The target was a DNA-binding transcriptional regulator of the MarR family, from Actinomycetes: MTDAADLELARVLEQLVRVVRRLATEGELSLPAAAALSRLVHGGPSRLTDLAASEGVSQPGMTQLVTTLERAGLVTRAPSPDDGRVVLVSATADGEALIGRRRTERADALRRLLDQLSPDDRGAVRRATPALDRLTSLGQSATTPRTTTPRTTTGDPQ

The starting design was a 64-residue helical minibinder: SERRREVWRRKREFEISYYETVVDLHEDGLLSDAKAAALRDRLIEKHAAFYDAVEAEFAEEDAQ

In silico complex, binder last:
Amino acid sequence: MTDAADLELARVLEQLVRVVRRLATEGELSLPAAAALSRLVHGGPSRLTDLAASEGVSQPGMTQLVTTLERAGLVTRAPSPDDGRVVLVSATADGEALIGRRRTERADALRRLLDQLSPDDRGAVRRATPALDRLTSLGQSATTPRTTTPRTTTGDPQ
Amino acid sequence: SERRREVWRRKREFEISYYETVVDLHEDGLLSDAKAAALRDRLIEKHAAFYDAVEAEFAEEDAQ
Repeated sequence: MTDAADLELARVLEQLVRVVRRLATEGELSLPAAAALSRLVHGGPSRLTDLAASEGVSQPGMTQLVTTLERAGLVTRAPSPDDGRVVLVSATADGEALIGRRRTERADALRRLLDQLSPDDRGAVRRATPALDRLTSLGQSATTPRTTTPRTTTGDPQ
Repeated sequence: SERRREVWRRKREFEISYYETVVDLHEDGLLSDAKAAALRDRLIEKHAAFYDAVEAEFAEEDAQ
């Protein structure tokens, strides 16, 4: 019974994620390029090696991707203010604007779907948002470089 | 054009499905870290060629 409810939730979330991914976006960036740019916009300047690790691609693959984004004017490379020998990749204003437009388009498309729900169901989804946000944060901590805090669960590095 | 937009929509659909499959296989322990990274690199490598082919195909249409 509890297991059946958890299986249903997992199925629904998997399908919902697929829907949301397909709502979003105009443009001709590859999926890895869009992901890397989004990471830079939200997470700030990064070393190329850290981007590669975060996105699960090779350093040569990330180098190619960053070069493409740089030629499109969406990112730039600059020396770190903390150590001039370190080169950081940063989103440009154009890169930030592109990601911002995609976020707005996704939110608008999602709103149109929510408007098709009954008022009760729309309210239930909105009330669930803080819990889903916390669930997302827990999942992201499992895949993100952790602080010095020791691991407390098998699959949740910190 | 509408046709061009549909080509890119289908390309994105394929990329999402491919990426999700690689993630699933990796999380299930069926791919090493290195192999999963190599398979994700294939999306980067093939995108440029795909972009060039699409632009060439629709260049004549755009010139009409």

The site on the target began with a basic helical patch (R18, R21 and R22), followed by a loop bearing T25, E28, L29 and S30, and a helix carrying L31, P32 and A33. A second loop, G56 to S58, led into a helix presenting G61, Q64, L65, T68, R71 and A72.

All structures and outcomes described here were computed, and none was measured experimentally. Each variant was made from, and compared with, the best design up to that point, called the reference.

## Variant 1: A48D

A48D put a carboxylate on the binder's second helix. The starting design could not be placed reliably on the target, so A48 had no known partners. Predicted binding held steady, and the mutation was set aside. The variant's placement was also uncertain, so this said little about what the position would tolerate within an interface.

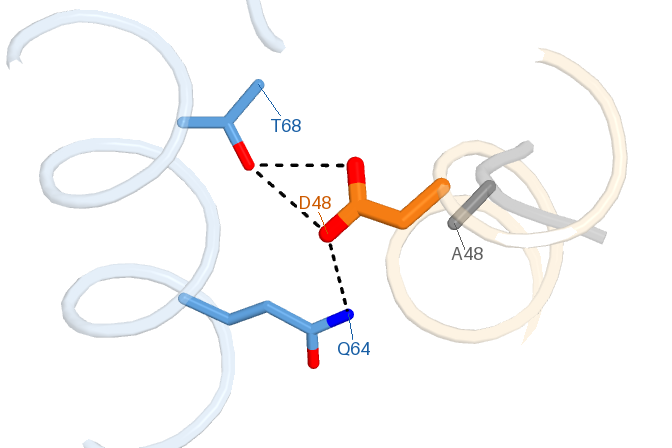
A48D is shown with target Q64 and T68, with the old side chain gray, the new one orange and target residues blue. Each close-up shows one of several predicted models, with close polar atoms joined by dashes; only those that persist from model to model count as bonds in the text.

## Variant 2: E13Y and R40A

E13Y exchanged an acid for an aromatic ring on the first helix, and R40A truncated an arginine on the second. Neither original residue had assignable contacts. The variant was predicted to bind less tightly than the reference and was dropped. With no dependable model of the complex, the cause remained unknown.

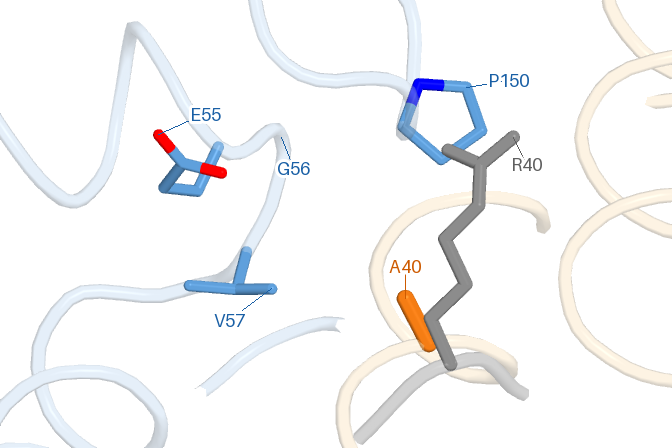
R40A is shown with target E55, G56, V57 and P150.

## Variant 3: E13D and I16S

E13D and I16S shortened two first-helix side chains whose partners were undefined. This variant was a weaker predicted binder and was discarded. Its position on the target stayed unresolved. Aspartate favors helices less than glutamate, and serine lacks isoleucine's hydrophobic surface, so either mutation could have contributed.

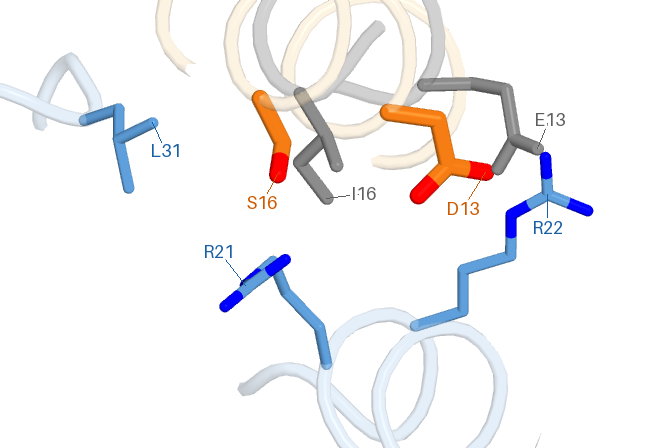
I16S and E13D are shown with target R21, R22 and L31.

## Variant 4: W8R

W8R replaced a first-helix tryptophan, again without established contacts, with a flexible cation. The mutation disfavored modelled binding, and W8 stayed. No credible binding mode emerged, although losing the broad indole ring may have removed a useful packing surface.

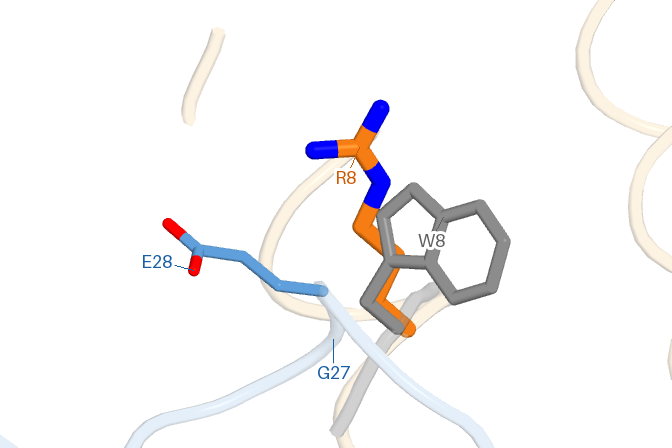
W8R is shown with target G27 and E28.

## Variant 5: R40Y and D41N

R40Y and D41N removed adjacent opposite charges from the second helix, where contacts were still undetermined. Computed binding stayed about level, and neither mutation was kept. The complex remained too uncertain to interpret.

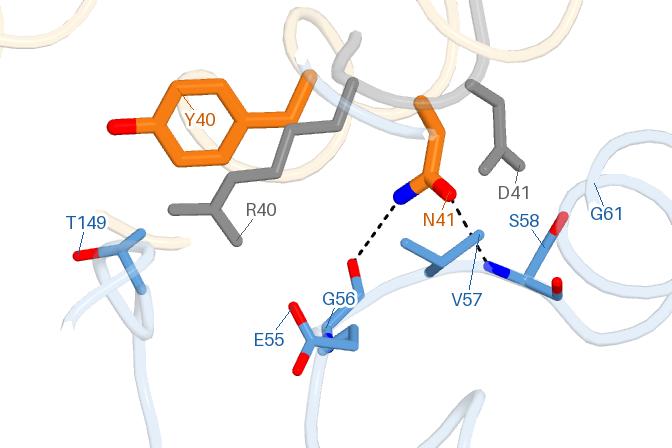
R40Y and D41N are shown with target E55, G56, V57, S58, G61 and T149.

## Variant 6: E15D and L43E

E15D shortened an acid on the first helix, while L43E introduced one on the second. Neither old residue had identifiable partners. The complex was predicted to be far tighter, and this variant became the reference.

The binder now had a well-defined position, with D15 against target L31 and E43 against target P32. Both acids thus lay at the start of a target helix, where exposed backbone NH groups and the helix dipole generally welcome negative charge. That may have helped, but this variant could not apportion the gain between them.

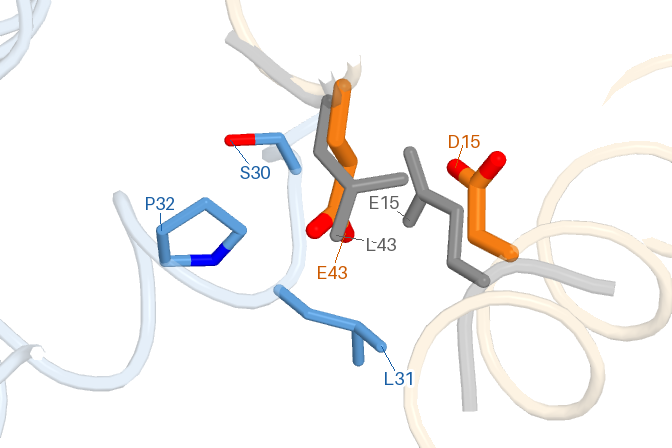
E15D and L43E are shown with target S30, L31 and P32.

## Variant 7: K11Y

K11Y placed an aromatic ring one turn from binder D15, replacing a lysine that made no persistent target contact. The variant was a stronger predicted binder and was carried forward.

Y11 packed against target S30. D15 also reached S30 and formed a hydrogen bond to the backbone of target L31, while binder R12 settled against target T25. Binder I16, R40 and D41 lost contacts with target R21, E55 and S58, respectively. The ring probably offered the loop a firmer surface than lysine had, and may have helped seat the aspartate.

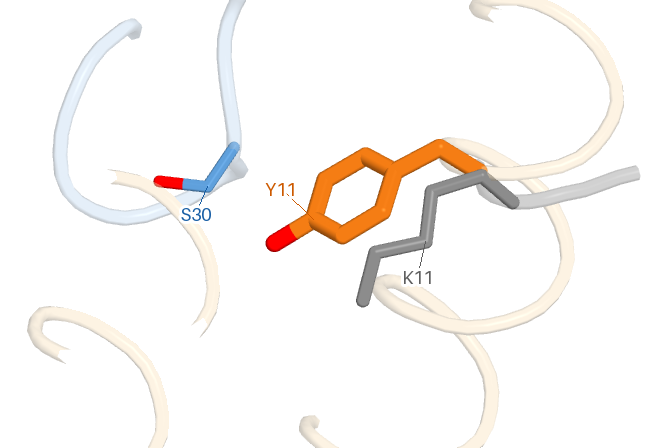
K11Y is shown with target S30.

## Variant 8: K35E

K35E reversed a charge on the second helix, at a residue with no lasting target contact. The mutation favored predicted binding and joined the reference.

E35 also stayed clear of the target, and a hydrogen bond from binder H47 to target S30 disappeared. These contacts did not explain the gain. Longer-range electrostatics or helix stability might have been responsible.

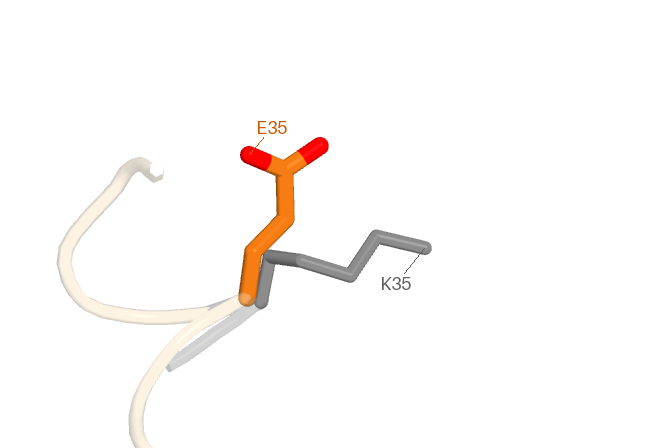
K35E is shown with no target residue near enough to draw.

## Variant 9: R4N and E20K

R4N and E20K altered two charges on the first helix. Binder R4 had formed a salt bridge with target E28, while E20 had packed against target R18 and paired with R21 and R22. Modelled binding dropped sharply, and the reference stood.

The variant no longer had a reliable position on the target. A lysine facing three arginines would be expected to repel them, and asparagine could not replace the ion pair with E28. The separate cost of each mutation was unknown.

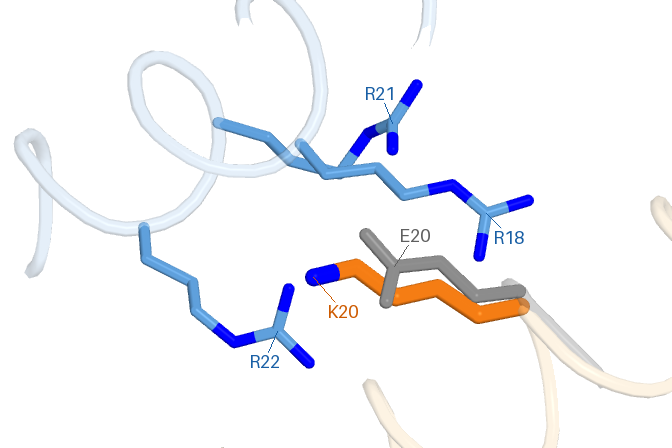
E20K is shown with target R18, R21 and R22, with the variant superimposed on the reference's pose.

## Variant 10: Y19F and Y51Q

Y19F removed a hydroxyl from a first-helix ring lying against target R21 and L31. Y51Q replaced a second-helix ring that touched target E28, T68 and A72. The predicted complex was much less tight, and both tyrosines were retained.

F19 kept the same partners, whereas Q51 only grazed E28. Among other shifts, binder A48 left target Q64 and binder D52 lost its salt bridge to target R71. Loosening at this end of the second helix made Y51Q the likelier cause, though neither mutation was examined alone.

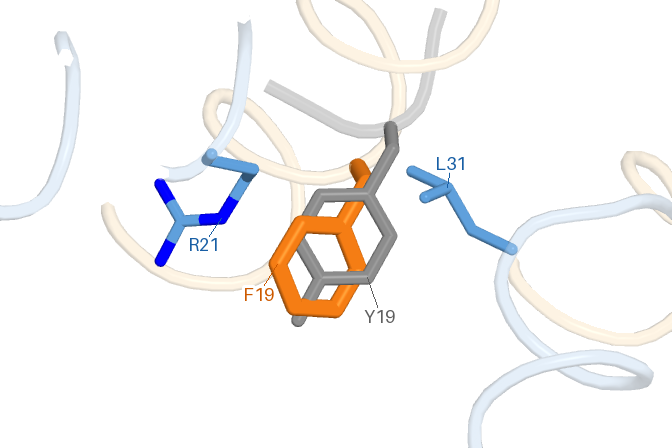
Y19F is shown with target R21 and L31.

## Variant 11: R42Q

R42Q neutralized a second-helix arginine that had no regular target partner. The variant was predicted to be about as effective a binder as the reference, and was not adopted. Q42 likewise made no sustained contact, consistent with a position outside the interface.

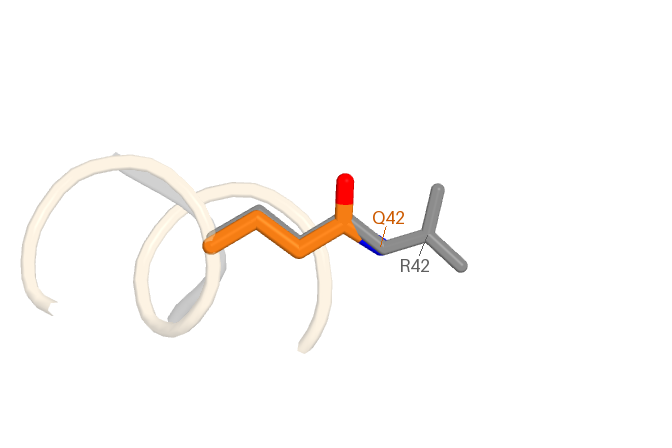
R42Q is shown with no target residue within drawing range.

## Variant 12: E55K

E55K reversed a second-helix charge that lay close to the similarly charged target E28. Its influence on computed binding was neutral, and E55 remained.

K55 brushed target R71, and binder H47 regained its hydrogen bond to target S30. The mutation may simply have traded one like-charged neighbor for another.

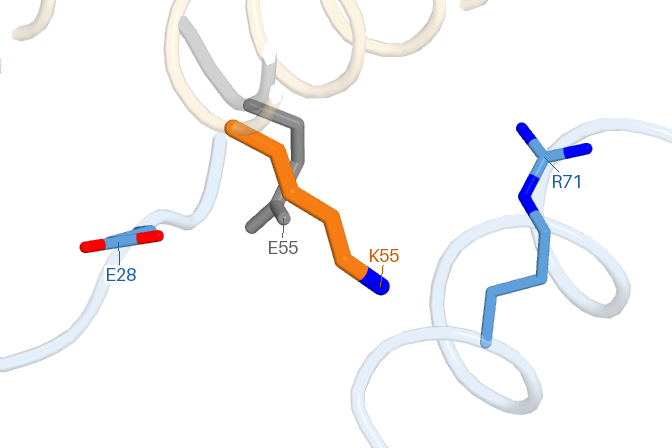
E55K is shown with target E28 and R71.

## Variant 13: D41N and E43L

D41N and E43L removed two acids from the second helix. Binder D41 had hydrogen-bonded to target S58, including its backbone, and E43 had rested on target P32. Predicted binding was essentially unchanged, leaving the reference in place.

N41 gave up those bonds and packed against target V57, while L43 still met P32. Binder D15, I16 and H47 picked up contacts. Position 43 apparently did not require a charge, hinting that E15D had mattered more in variant 6, although compensation by D41N could not be excluded.

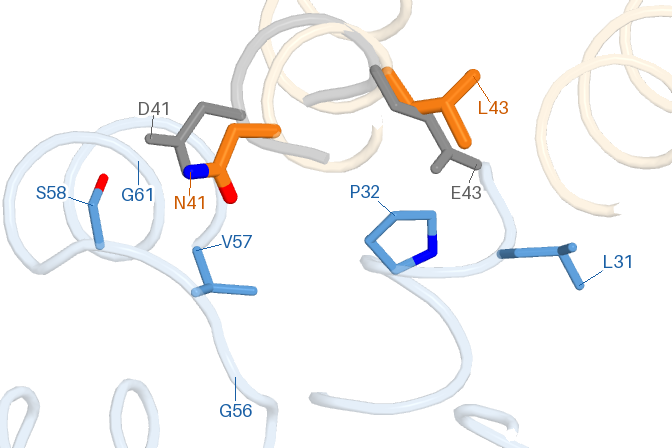
D41N and E43L are shown with target L31, P32, G56, V57, S58 and G61.

## Variant 14: I44L

I44L moved a side-chain branch in the middle of the second helix, where isoleucine had nestled among target P32, V57, G61, Q64 and L65. The variant was predicted to bind far less tightly and was rejected.

L44 still touched P32, V57 and G61 but lost Q64 and L65. Binder H47 and Y51 also parted from target L29 and E28, respectively. Since the two residues are isomers of similar hydrophobicity, shape was the probable reason: isoleucine's β-branch seemed to fit this hollow in a way leucine could not.

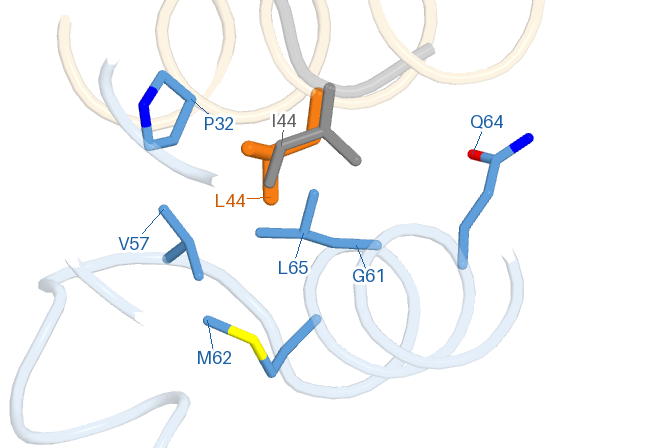
I44L is shown with target P32, V57, G61, M62, Q64 and L65.

## Variant 15: V7A and R42Q

V7A trimmed a first-helix side chain and was combined with R42Q on the second helix. Neither original residue touched the target consistently. This variant was a stronger binder in the model and became the reference.

Both new residues stayed outside the interface. Binder Y11 packed against target S30 and Y19 reached target P32, while R12, I44 and Y51 each lost a contact. Because R42Q alone had been neutral, the gain pointed to V7A or to the combination. Alanine's greater helix propensity offered a plausible indirect explanation.

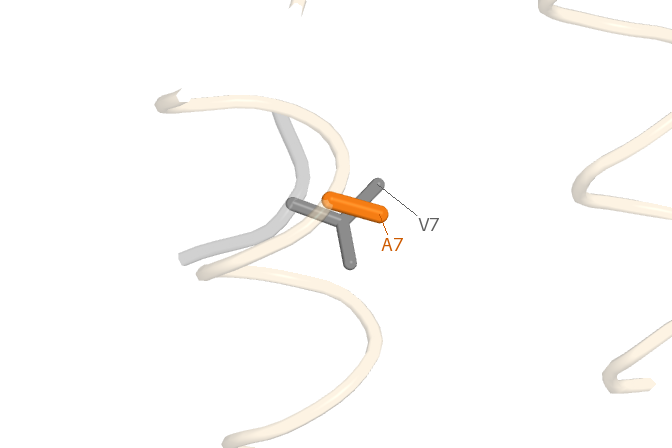
V7A is shown with no target residue close enough to include.

## Variant 16: I16E and Y19I

I16E and Y19I changed neighbors on one face of the first helix. Binder I16 had packed against target R22 and L31, and Y19 against target R21, L31 and P32. The pair strongly disfavored predicted binding and was discarded.

E16 made only glancing contact with its two partners, and I19 no longer reached R21. Binder Y11 and H47 lost contacts with the target loop, although E43 gained a hydrogen bond to target S30. Poorer nonpolar coverage around target L31 probably outweighed any attraction between the new acid and the arginines.

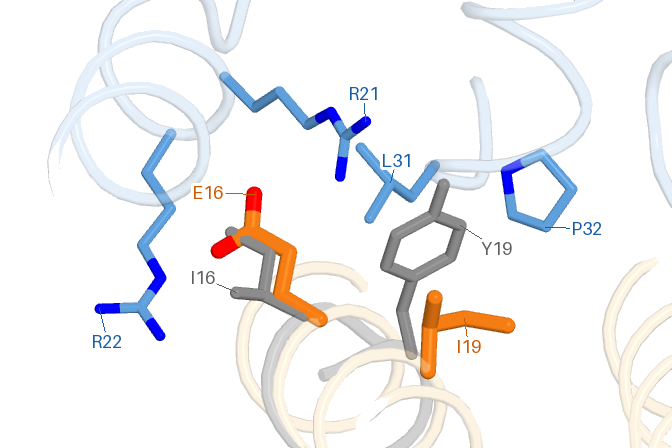
I16E and Y19I are shown with target R21, R22, L31 and P32.

## Variant 17: E43D

E43D removed one methylene from the second-helix glutamate resting on target P32. Predicted binding fell, and E43 was kept.

D43 still touched P32, but binder Y19 lost that contact. Binder D24 came near the like-charged target E14, while binder R12 regained a hydrogen bond to the backbone of target G27. Given that leucine had been tolerated in variant 13, aspartate's smaller aliphatic surface or lower helix propensity was a likelier problem than its charge.

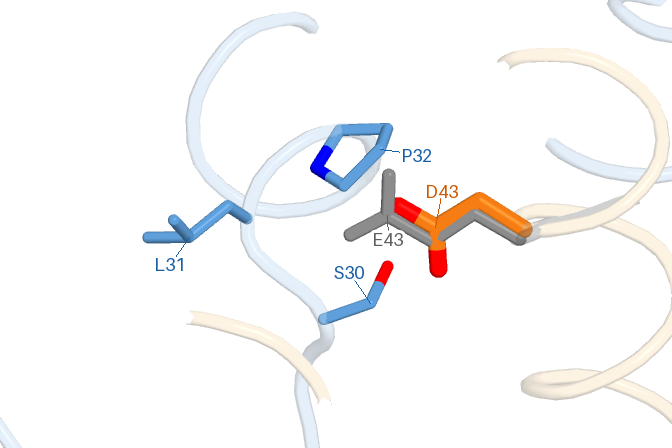
E43D is shown with target S30, L31 and P32.

## The resulting design

The best design was variant 15, which carried V7A, K11Y, E15D, K35E, R42Q and L43E. It had a well-defined modelled interface and was predicted to bind far better than the starting design.

Its sequence was: SERRREAWRRYREFDISYYETVVDLHEDGLLSDAEAAALRDQEIEKHAAFYDAVEAEFAEEDAQ

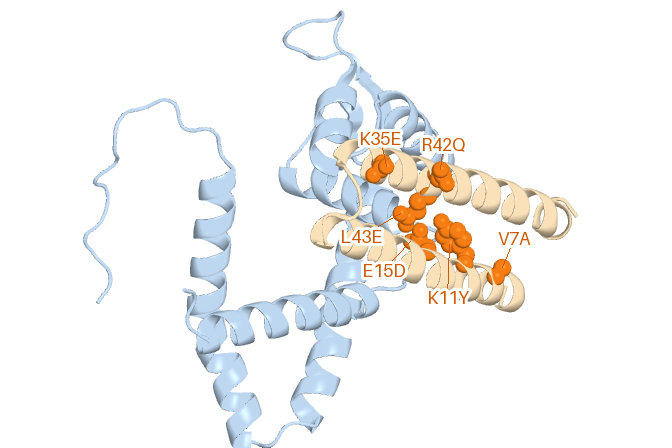
The final complex is shown with the target pale blue, the binder pale orange and side chains that differ from the start as orange spheres.

## What the target asked of a binder

On the binder's first helix, the predictions favored a short acid at position 15, accepting a hydrogen bond from the backbone of target L31, with tyrosine at 11 against target S30. Nonpolar I16 and aromatic Y19 covered target L31. Complementary charges flanked this core: binder E20 and D24 faced the target's arginine patch, while R4 and W8 engaged target E28.

On the second helix, they favored isoleucine specifically at 44, against target V57, G61, Q64 and L65, and a large ring at 51, over target T68 and A72 and beside the salt bridge from binder D52 to target R71. Position 43 accepted glutamate or, alongside D41N, leucine against target P32. Away from the interface, they favored E35 and the pairing of A7 with Q42.

The mutations to avoid, according to these predictions, were I44L, E43D and W8R, the last examined only in the starting design. Paired mutations also cautioned against placing a cation opposite the arginine patch, putting a polar residue at 16, or giving up the rings at 19 and 51.